The target is a DUF4440 domain-containing protein from Gammaproteobacteria.

Target sequence: MDILIEQEKALHQPGVRKNGEEIHRLLHPEFVEVGKSGVTYNFEDMLKNMEQEPDTQPPVHSQDFVCMTLKPSVQMLLYKTALINEQGEYFDHAKRSSIWMFTGEGWQLVYHQGTLCEAFEVTQ

Starting minibinder sequence: VDDDDLSPEQAQFIQLLLALFREASRRLDDPRVSARQRRRYERVRDRIRELARTPRRPDPAAALAELRRIERLLR

Predicted complex (target, then binder):
């Protein structure tokens, strides 16, 4: 397990997403995300959206992580996700990319993009 | 200013930090590890998490030396 994969998975957790102190620690101030819908979000948009997320939000399953070293201080993660409904069924399958940068504050997420994809075989 | 210009010590610190966390995690994935070994590897990961949170140190050599001590513990 890579520490960046651990941090990426932490950002899927409601407890972290609703914790502004953790979000400021983990997200770069110039963070940008392109969502599965094609909408672009900046740091302030993400902080607001995470705070407003409903308690009934489906859990995230993640798998097939690849970590690519662009340079020592810049690491790119590639992986797959799916959401889990109340019946335990997987839906909303996506491929994701993240760029983490080692800064004066530690490893911070600077870019994330999700792209909807066809269902893949879930492993675990 | 741009943080892209890492010193050799800073680059080595980052590379070793990532590698040692991965190695400790790999060992924890082995179901044959004892409860004592599991606690040891978990403490190693905790220390690495702490080091990752304070990346700017007044003494970069001391920070790197801490990772080298952890490397010996994982032998």
């Amino acid at each position: 397990m890579d520490i960046l994969i651990e941090q990426e998975k932490a950002l899927h957790q409601p407890g972290v997403r609703k914790n502004g102190e953790e979000i400021h620690r983990l997200l770069h101030p110039e963070f940008v995300e392109v969502g599965k819908s094609g909408v672009t979000y900046n740091f302030e948009d993400m902080l607001k959206n995470m705070e407003q997320e409903p308690d009934t939000q489906p859990p995230v399953h993640s798998q097939d992580f690849v970590c690519m070293t662009l340079k020592p201080s810049v690491q790119m993660l590639l992986y797959k996700t799916a959401l889990i409904n109340e019946q335990g069924e997987y839906f909303d399958h996506a491929k994701r990319s993240s760029i983490w940068m080692f800064t004066g504050e530690g490893w911070q997420l600077v870019y994330h993009q999700g792209t909807l994809c066809e269902a893949f075989e879930v492993t675990q | 200013v741009d943080d892209d210009d890492l010193s050799p010590e800073q680059a080595q610190f980052i590379q070793l930090l990532l590698a040692l966390f991965r190695e400790a995690s790999r060992r924890l994935d082995d179901p044959r590890v004892s409860a004592r070994q599991r606690r040891r590897y978990e403490r190693v990961r905790d220390r690495i998490r702490e080091l990752a949170r304070t990346p700017r140190r007044p003494d970069p050599a001391a920070a790197l030396a801490e990772l080298r001590r952890i490397e010996r513990l994982l032998r």

Every structure and binding outcome described here comes from computation, with no experiment behind it.

What does Arg22Glu do in the binder's first helix, where the arginine only grazes the target's Met1?

Result: Computed binding goes down. Glu22 lies loosely against the target's Met1 and Asp2, and the binder's Ser25 loses its hydrogen bond to the Met1 backbone. A negative charge probably sits poorly beside the acidic Asp2. The starting sequence remains the working design, the basis for each variant until one improves on it.

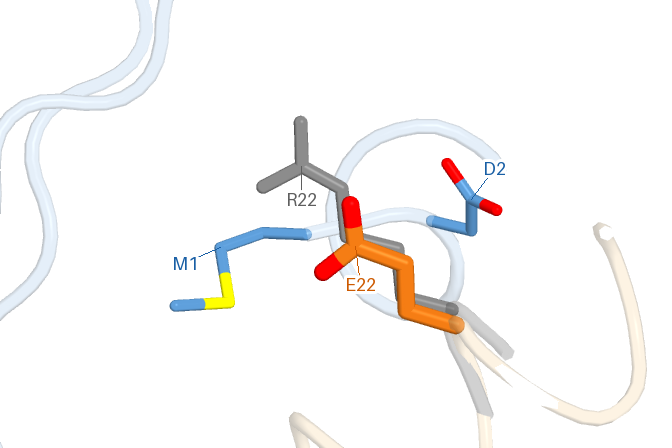
Arg22Glu near the target's Met1 and Asp2, with the old side chain gray, the new one orange and target residues blue. Each close-up shows one of several predicted models, with close polar atoms joined by dashes; a bond that most other predictions lack is treated as absent in the text.

How does Arg22Asp fare, putting a shorter acid in place of the same arginine beside the target's Met1?

Result: Computed binding falls sharply, and the variant cannot be placed on the target with confidence. With both acids faring poorly, repulsion from the target's Asp2 is a plausible cause.

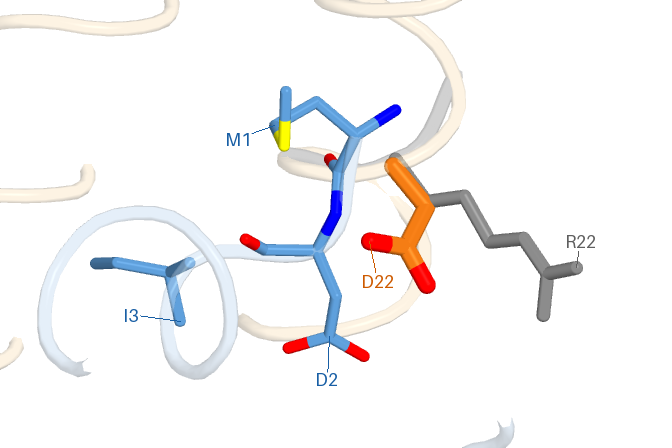
Arg22Asp, laid onto the earlier design's pose, with the target's Met1, Asp2 and Ile3.

Leu18, in the first helix, packs against the target's Leu4, Gln75 and Trp107. What follows from Leu18Ile?

Result: The substitution is predicted to diminish binding. Ile18 keeps Gln75 and Trp107 but no longer reaches Leu4. Isoleucine branches closer to the backbone than leucine, so shape seems to matter here as well as hydrophobicity.

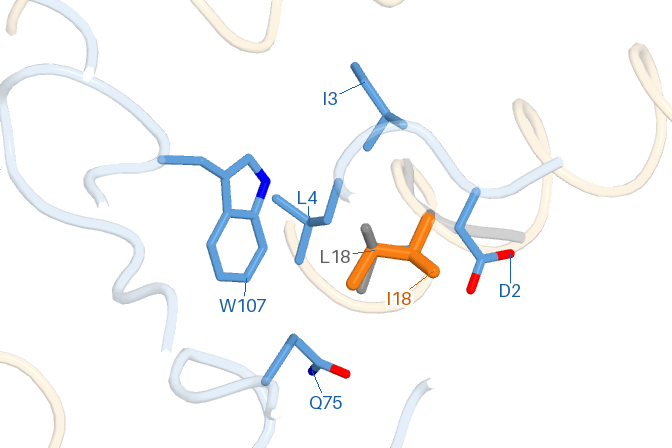
Leu18Ile among the target's Asp2, Ile3, Leu4, Gln75 and Trp107.

A helical turn further on, Phe21 rests on the target's Met1, Asp2 and Ile3. What is the effect of Phe21Met?

Result: Computed binding goes down steeply, and no reliable pose emerges. A flexible methionine probably cannot replace the broad, rigid surface that the ring offers to the start of the target chain.

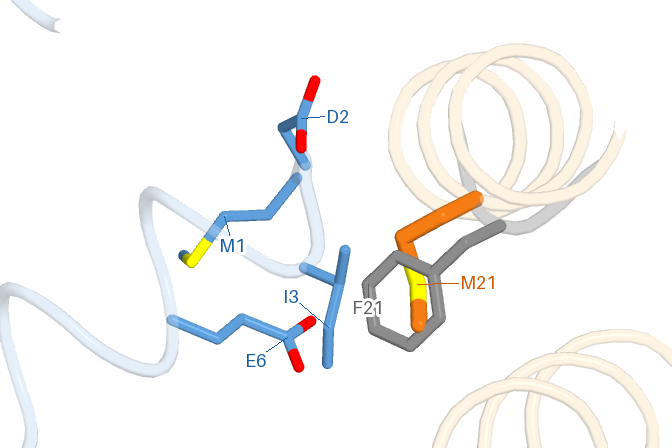
Phe21Met with the target's Met1, Asp2, Ile3 and Glu6.

What happens when Arg45Gln is paired with Pro55Thr? Arg45, in the second helix, brushes the target's Glu6, while Pro55, in the following loop, lies along the target's Gly104, Glu105 and Gly106.

Result: The pair is predicted to diminish binding. Gln45 has no lasting contact, and Thr55 touches only Glu105. Reduced loop packing or the loss of a positive charge near Glu6 could be responsible.

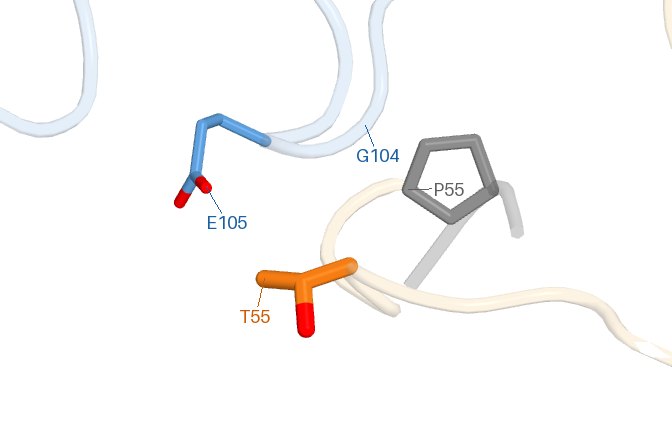
Pro55Thr by the target's Gly104 and Glu105, with the old binder laid onto the new pose.

Ser25, in the first helix, touches the target's Met1 and hydrogen-bonds to its backbone. How does Ser25Ala compare?

Result: Down goes computed binding. Ala25 still touches Met1 but lacks a hydroxyl, and the missing hydrogen bond is the likely cost.

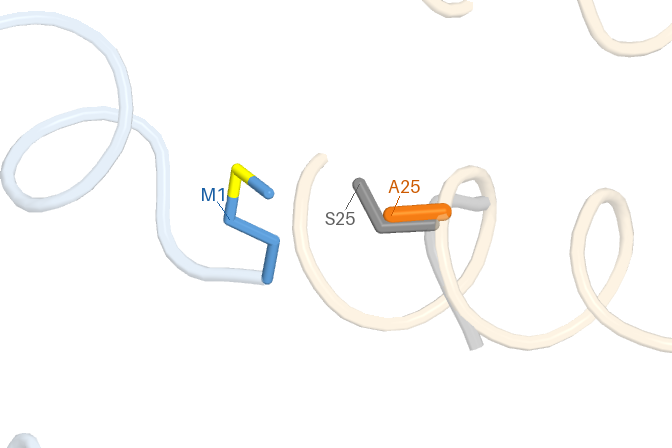
Ser25Ala beside the target's Met1.

Ile14, also in the first helix, contacts the target's Pro72, Ser73, Phe102 and Trp107. What does Ile14Ala bring?

Result: Computed binding goes up, and this variant becomes the working design. Ala14 keeps only the aromatic partners, Phe102 and Trp107. Elsewhere, the binder's Asp3, Leu6 and Phe21 gain contacts with the target's Met101, Phe102 and Glu6, respectively. The smaller side chain may let the binder settle more snugly.

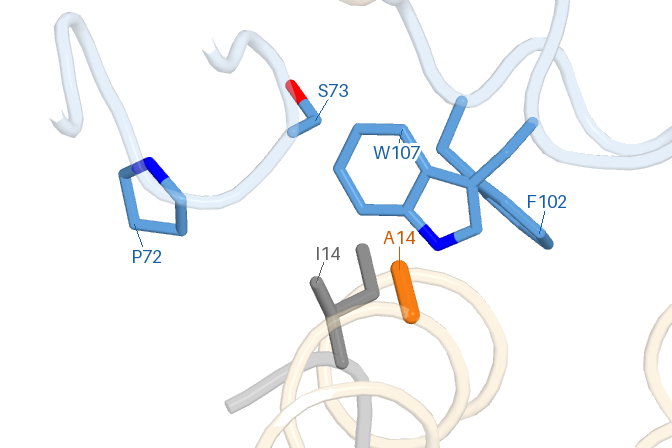
Ile14Ala with the target's Pro72, Ser73, Phe102 and Trp107.

What comes of Asp3Tyr with Phe21Ile? Asp3, in the binder's opening loop, forms a salt bridge with the target's Lys71, hydrogen-bonds to Ser73 and touches Met101. Phe21 covers the target's Met1, Asp2, Ile3 and Glu6.

Result: Computed binding drops heavily, and the pose is uncertain. Losing the ring at position 21 could be enough, as Phe21Met suggests, though removing the charge that pairs with Lys71 may also contribute.

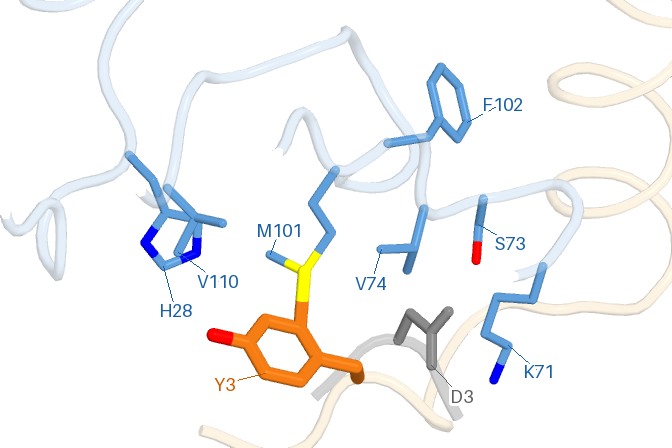
Asp3Tyr with the target's His28, Lys71, Ser73, Val74, Met101, Phe102 and Val110.

Ala11, in the first helix, has no regular contact with the target. What does Ala11Phe do?

Result: Computed binding stays about level, and the substitution is not kept. Phe11 reaches the target's Ser73, and the binder's Arg56 forms a salt bridge with the target's Glu105. A small polar serine probably offers a large ring little to pack against.

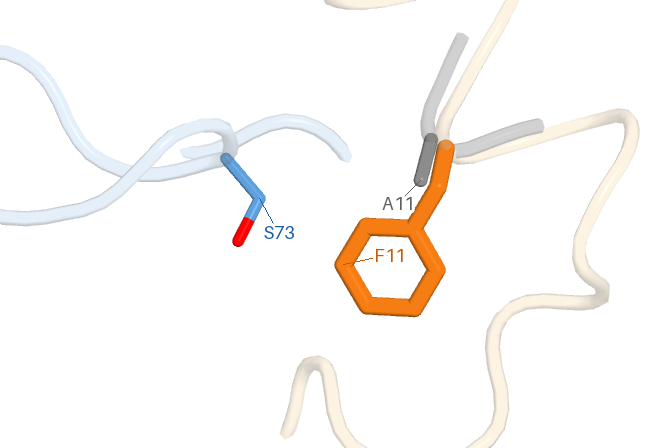
Ala11Phe next to the target's Ser73.

And Thr54Ser, in the loop after the second helix, where the threonine skims the target's Glu105?

Result: Predicted binding hardly moves, so Thr54 stays. Ser54 makes no steady contact, while the binder's Pro55 and Arg56 pick up contacts with Glu105. Position 54 appears peripheral.

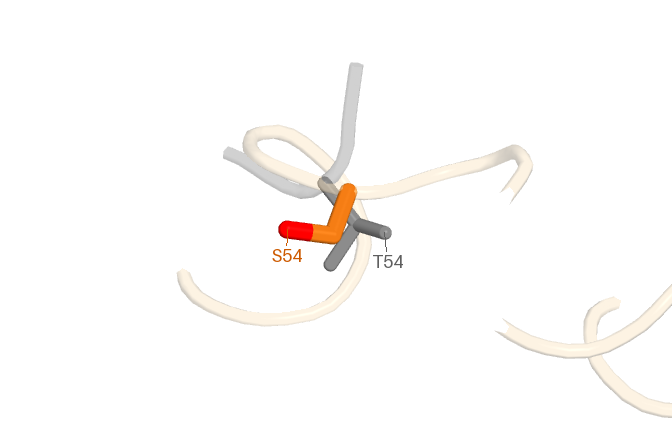
Thr54Ser, with no target residue close enough to be drawn.

How do Gln15Glu and Arg56Pro act together? Gln15, in the first helix, rests on the target's Pro72, and the loop residue Arg56 lightly touches the target's Glu105.

Result: They are predicted to boost binding, and both enter the working design. Glu15 stays on Pro72, while Pro56 packs against the target's Phe102 and Gly104. The binder's Arg57 now forms a salt bridge with Glu105, and its Arg22 hydrogen-bonds to the target's Gln75. Proline may stiffen the loop in a useful shape, but neither substitution is tested alone.

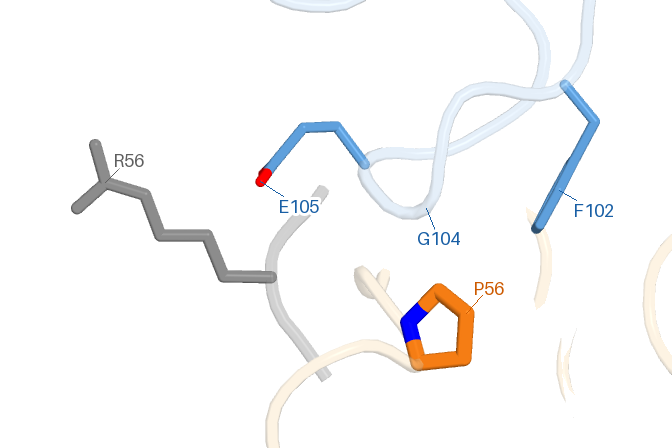
Arg56Pro with the target's Phe102, Gly104 and Glu105, the old binder laid onto the new pose.

What about Ala14Ser with Phe21Met? Ala14 sits against the target's Phe102 and Trp107, and Phe21 against its Asp2, Ile3 and Glu6.

Result: Computed binding goes down a long way. Ser14 keeps the same neighbors, but Met21 loses Glu6, and the binder's Arg22 no longer bonds to the target's Gln75. Phe21Met was already costly alone and may explain the fall, leaving serine's effect unclear.

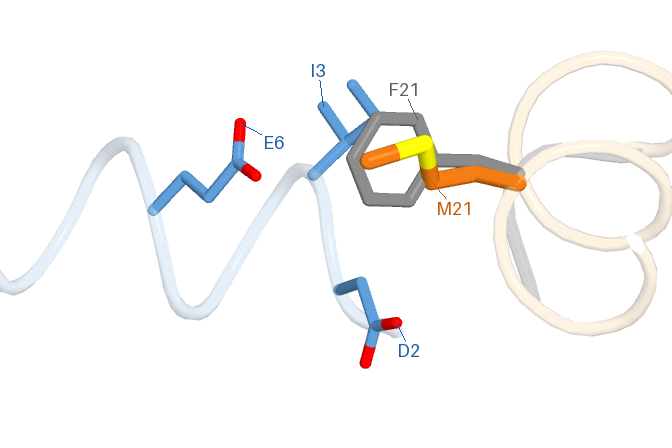
Phe21Met by the target's Asp2, Ile3 and Glu6.

Where do Asp2Trp and Ser25His lead? The binder's Asp2, in its opening loop, grazes the target's Met101, and Ser25 has no stable contact in the current working design.

Result: This variant is predicted to diminish binding. Trp2 spreads over the target's His28, Glu30, Met101 and Val110, and His25 touches its Met1. However, the binder's Val1 loses Glu30 and Met101, and its Asp3 loses Met101. Tryptophan may simply displace its neighbors, although histidine could share the blame.

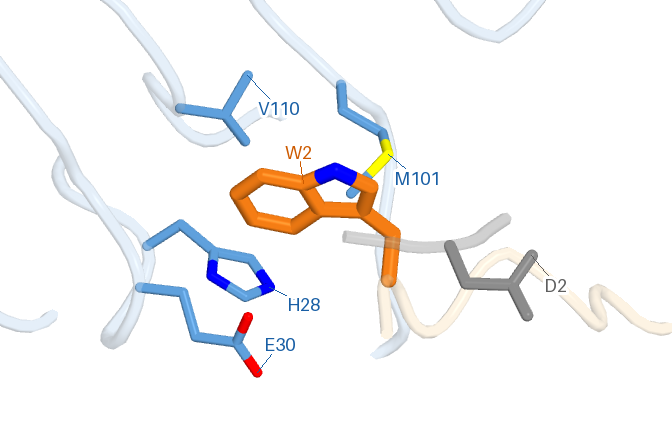
Asp2Trp with the target's His28, Glu30, Met101 and Val110.

Leu6, in the opening loop, packs against the target's Phe102 and Thr103, and Leu18 against its Leu4, Gln75 and Trp107. How does the binder respond to Leu6Thr with Leu18Trp?

Result: Computed binding plunges, leaving no dependable pose. Tryptophan may be too bulky for a site where even isoleucine fares worse than leucine, and threonine would offer Phe102 less hydrophobic surface. The two effects cannot be separated.

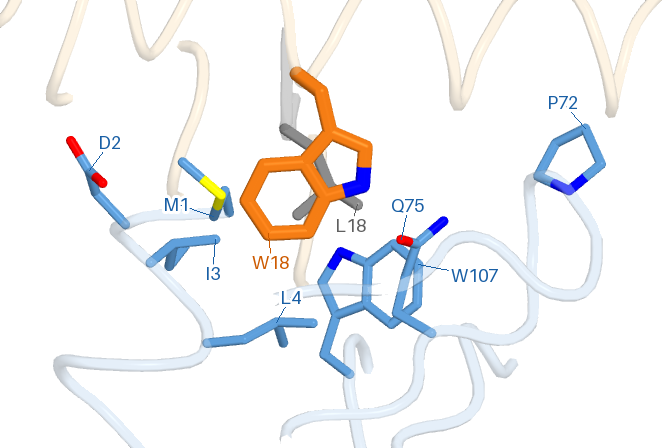
Leu18Trp among the target's Met1, Asp2, Ile3, Leu4, Pro72, Gln75 and Trp107.

What do Arg22Lys and Arg49Gly do? Arg22 hydrogen-bonds to the target's Gln75, and Arg49, in the second helix, forms a salt bridge with the target's Glu6.

Result: The prediction is greatly diminished binding. Both interactions disappear, with Lys22 just skimming the target's Met1 and Asp2, and Gly49 its Ile3. Lysine keeps the charge but lacks arginine's reach and spread of hydrogen-bond donors, while glycine removes a side chain and may loosen the helix. Either could matter.

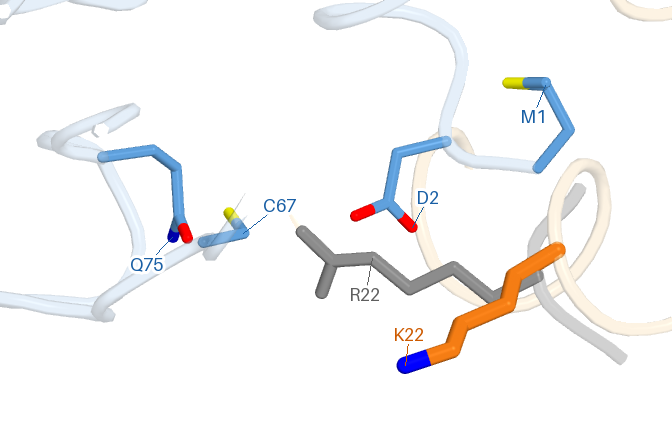
Arg22Lys with the target's Met1, Asp2, Cys67 and Gln75.

The binder's Asp2 brushes the target's Met101, and Phe13, in the first helix, leans on the target's Phe102. What is the outcome of Asp2Ser with Phe13Tyr?

Result: Computed binding goes up, and the working design takes both substitutions. Ser2 and Tyr13 keep their predecessors' partners. The binder's Arg22 gains contact with the target's Asp2, while Leu6 loses the target's Thr103, and Pro55 and Arg57 lose its Glu105. These shifts do not clearly explain the gain, though removing an acid near the target's Glu30 might help.

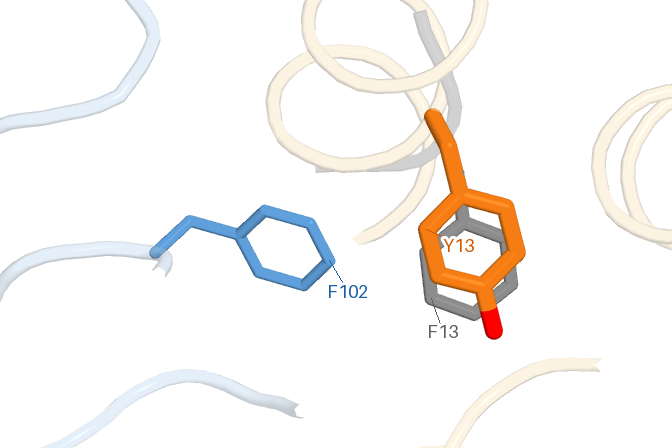
Phe13Tyr against the target's Phe102.

Arg53, in the second helix, forms a salt bridge with the target's Glu22 and packs against the like-charged Arg25. What does Arg53Lys change?

Result: Computed binding is essentially unchanged, and the working design keeps arginine. Lys53 stays against Arg25 without the salt bridge, and the binder's Val1 gains a backbone hydrogen bond to the target's Glu30. Perhaps the bridge is worth little with a repelling charge so close.

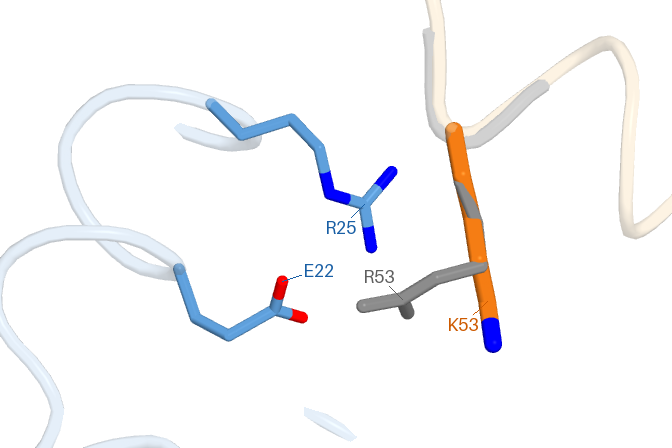
Arg53Lys by the target's Glu22 and Arg25.

How does Glu15Leu with Arg49Tyr fare? Glu15 rests on the target's Pro72, while Arg49 touches its Ile3 and pairs with its Glu6.

Result: These substitutions are predicted to diminish binding severely. Leu15 stays on Pro72, and Tyr49 packs against the target's Ile3, Glu6 and Gln7 but cannot form the salt bridge. The binder's Arg22 also loses the target's Asp2 and Gln75. New packing apparently fails to replace these interactions, though neither substitution is isolated.

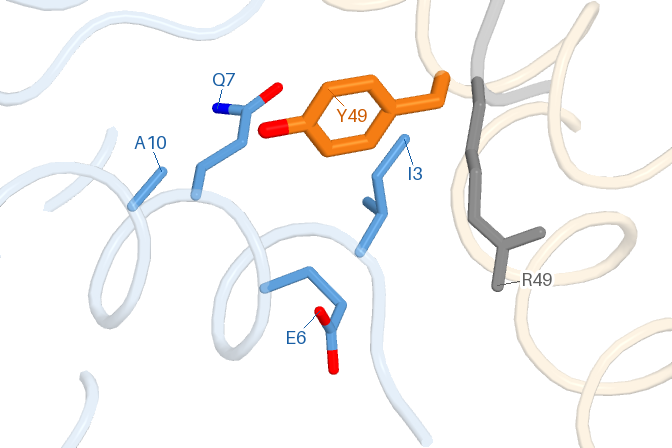
Arg49Tyr with the target's Ile3, Glu6, Gln7 and Ala10.

What results from Ser2Thr with Ala14Leu? Ser2 lies at the edge of the target's Met101, and Ala14 meets its Phe102 and Trp107.

Result: Computed binding goes down sharply, and neither substitution is kept. Thr2 still grazes Met101, while Leu14 adds the target's Pro72 and Ser73, as isoleucine once did. The binder's Val1 loses the target's His28 and Glu30, and its Asp3 loses the salt bridge to Lys71. Bulk at position 14 may push the binder out of place, consistent with Ile14Ala, although threonine could contribute.

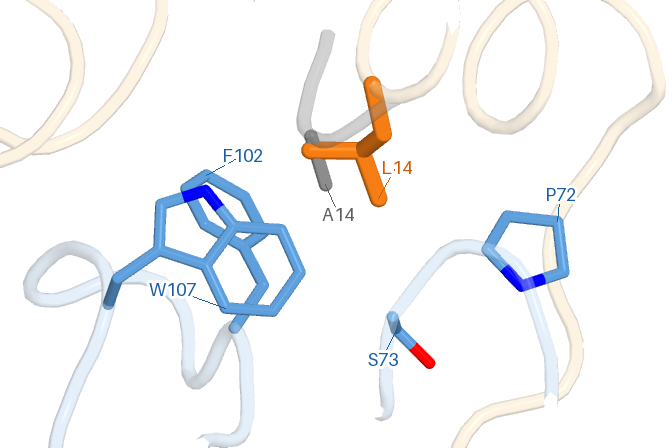
Ala14Leu with the target's Pro72, Ser73, Phe102 and Trp107.

The best design overall carries Asp2Ser, Phe13Tyr, Ile14Ala, Gln15Glu and Arg56Pro. Its computed binding is far above that of the start, and its interface is modelled with confidence.

Final sequence: VSDDDLSPEQAQYAELLLALFREASRRLDDPRVSARQRRRYERVRDRIRELARTPPRPDPAAALAELRRIERLLR

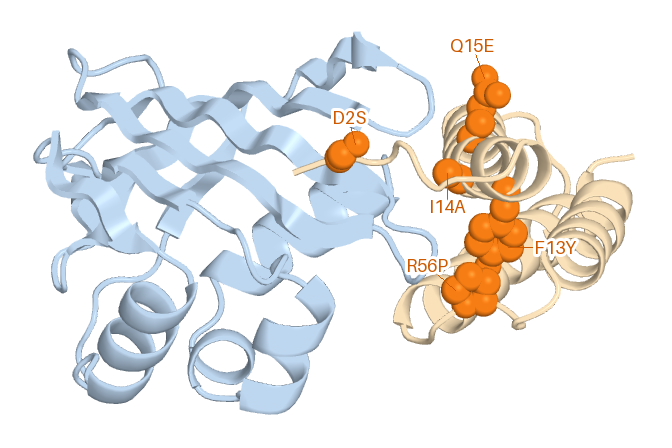
The whole final complex, with the target pale blue, the binder pale orange and side chains that differ from the start as orange spheres.

For this target, the predictions favor a first helix with closely fitted hydrophobic side chains: a small alanine at position 14 against the target's Phe102 and Trp107, leucine at 18 against Leu4, Gln75 and Trp107, and phenylalanine at 21 over Met1, Asp2, Ile3 and Glu6. Beside them, the predictions favor arginine at 22, pairing with the target's Asp2 and bonding to Gln75, and serine at 25, bonding to the Met1 backbone.

Support is less direct for choices tested only in pairs. These include the binder's Arg49 opposite the target's Glu6, Asp3 opposite Lys71, Leu6 and Tyr13 on Phe102, Glu15 on Pro72, a small Ser2 near Met101, and Pro55 and Pro56 by the target loop around Gly104. The binder's positions 11, 53 and 54 tolerate the substitutions tried.

The predictions argue against acids at binder position 22, bulk at 14, a differently shaped side chain at 18, loss of the ring at 21 and, more tentatively, loss of the charge at 49. Here they reward fit and well-placed polar groups more than added contact alone.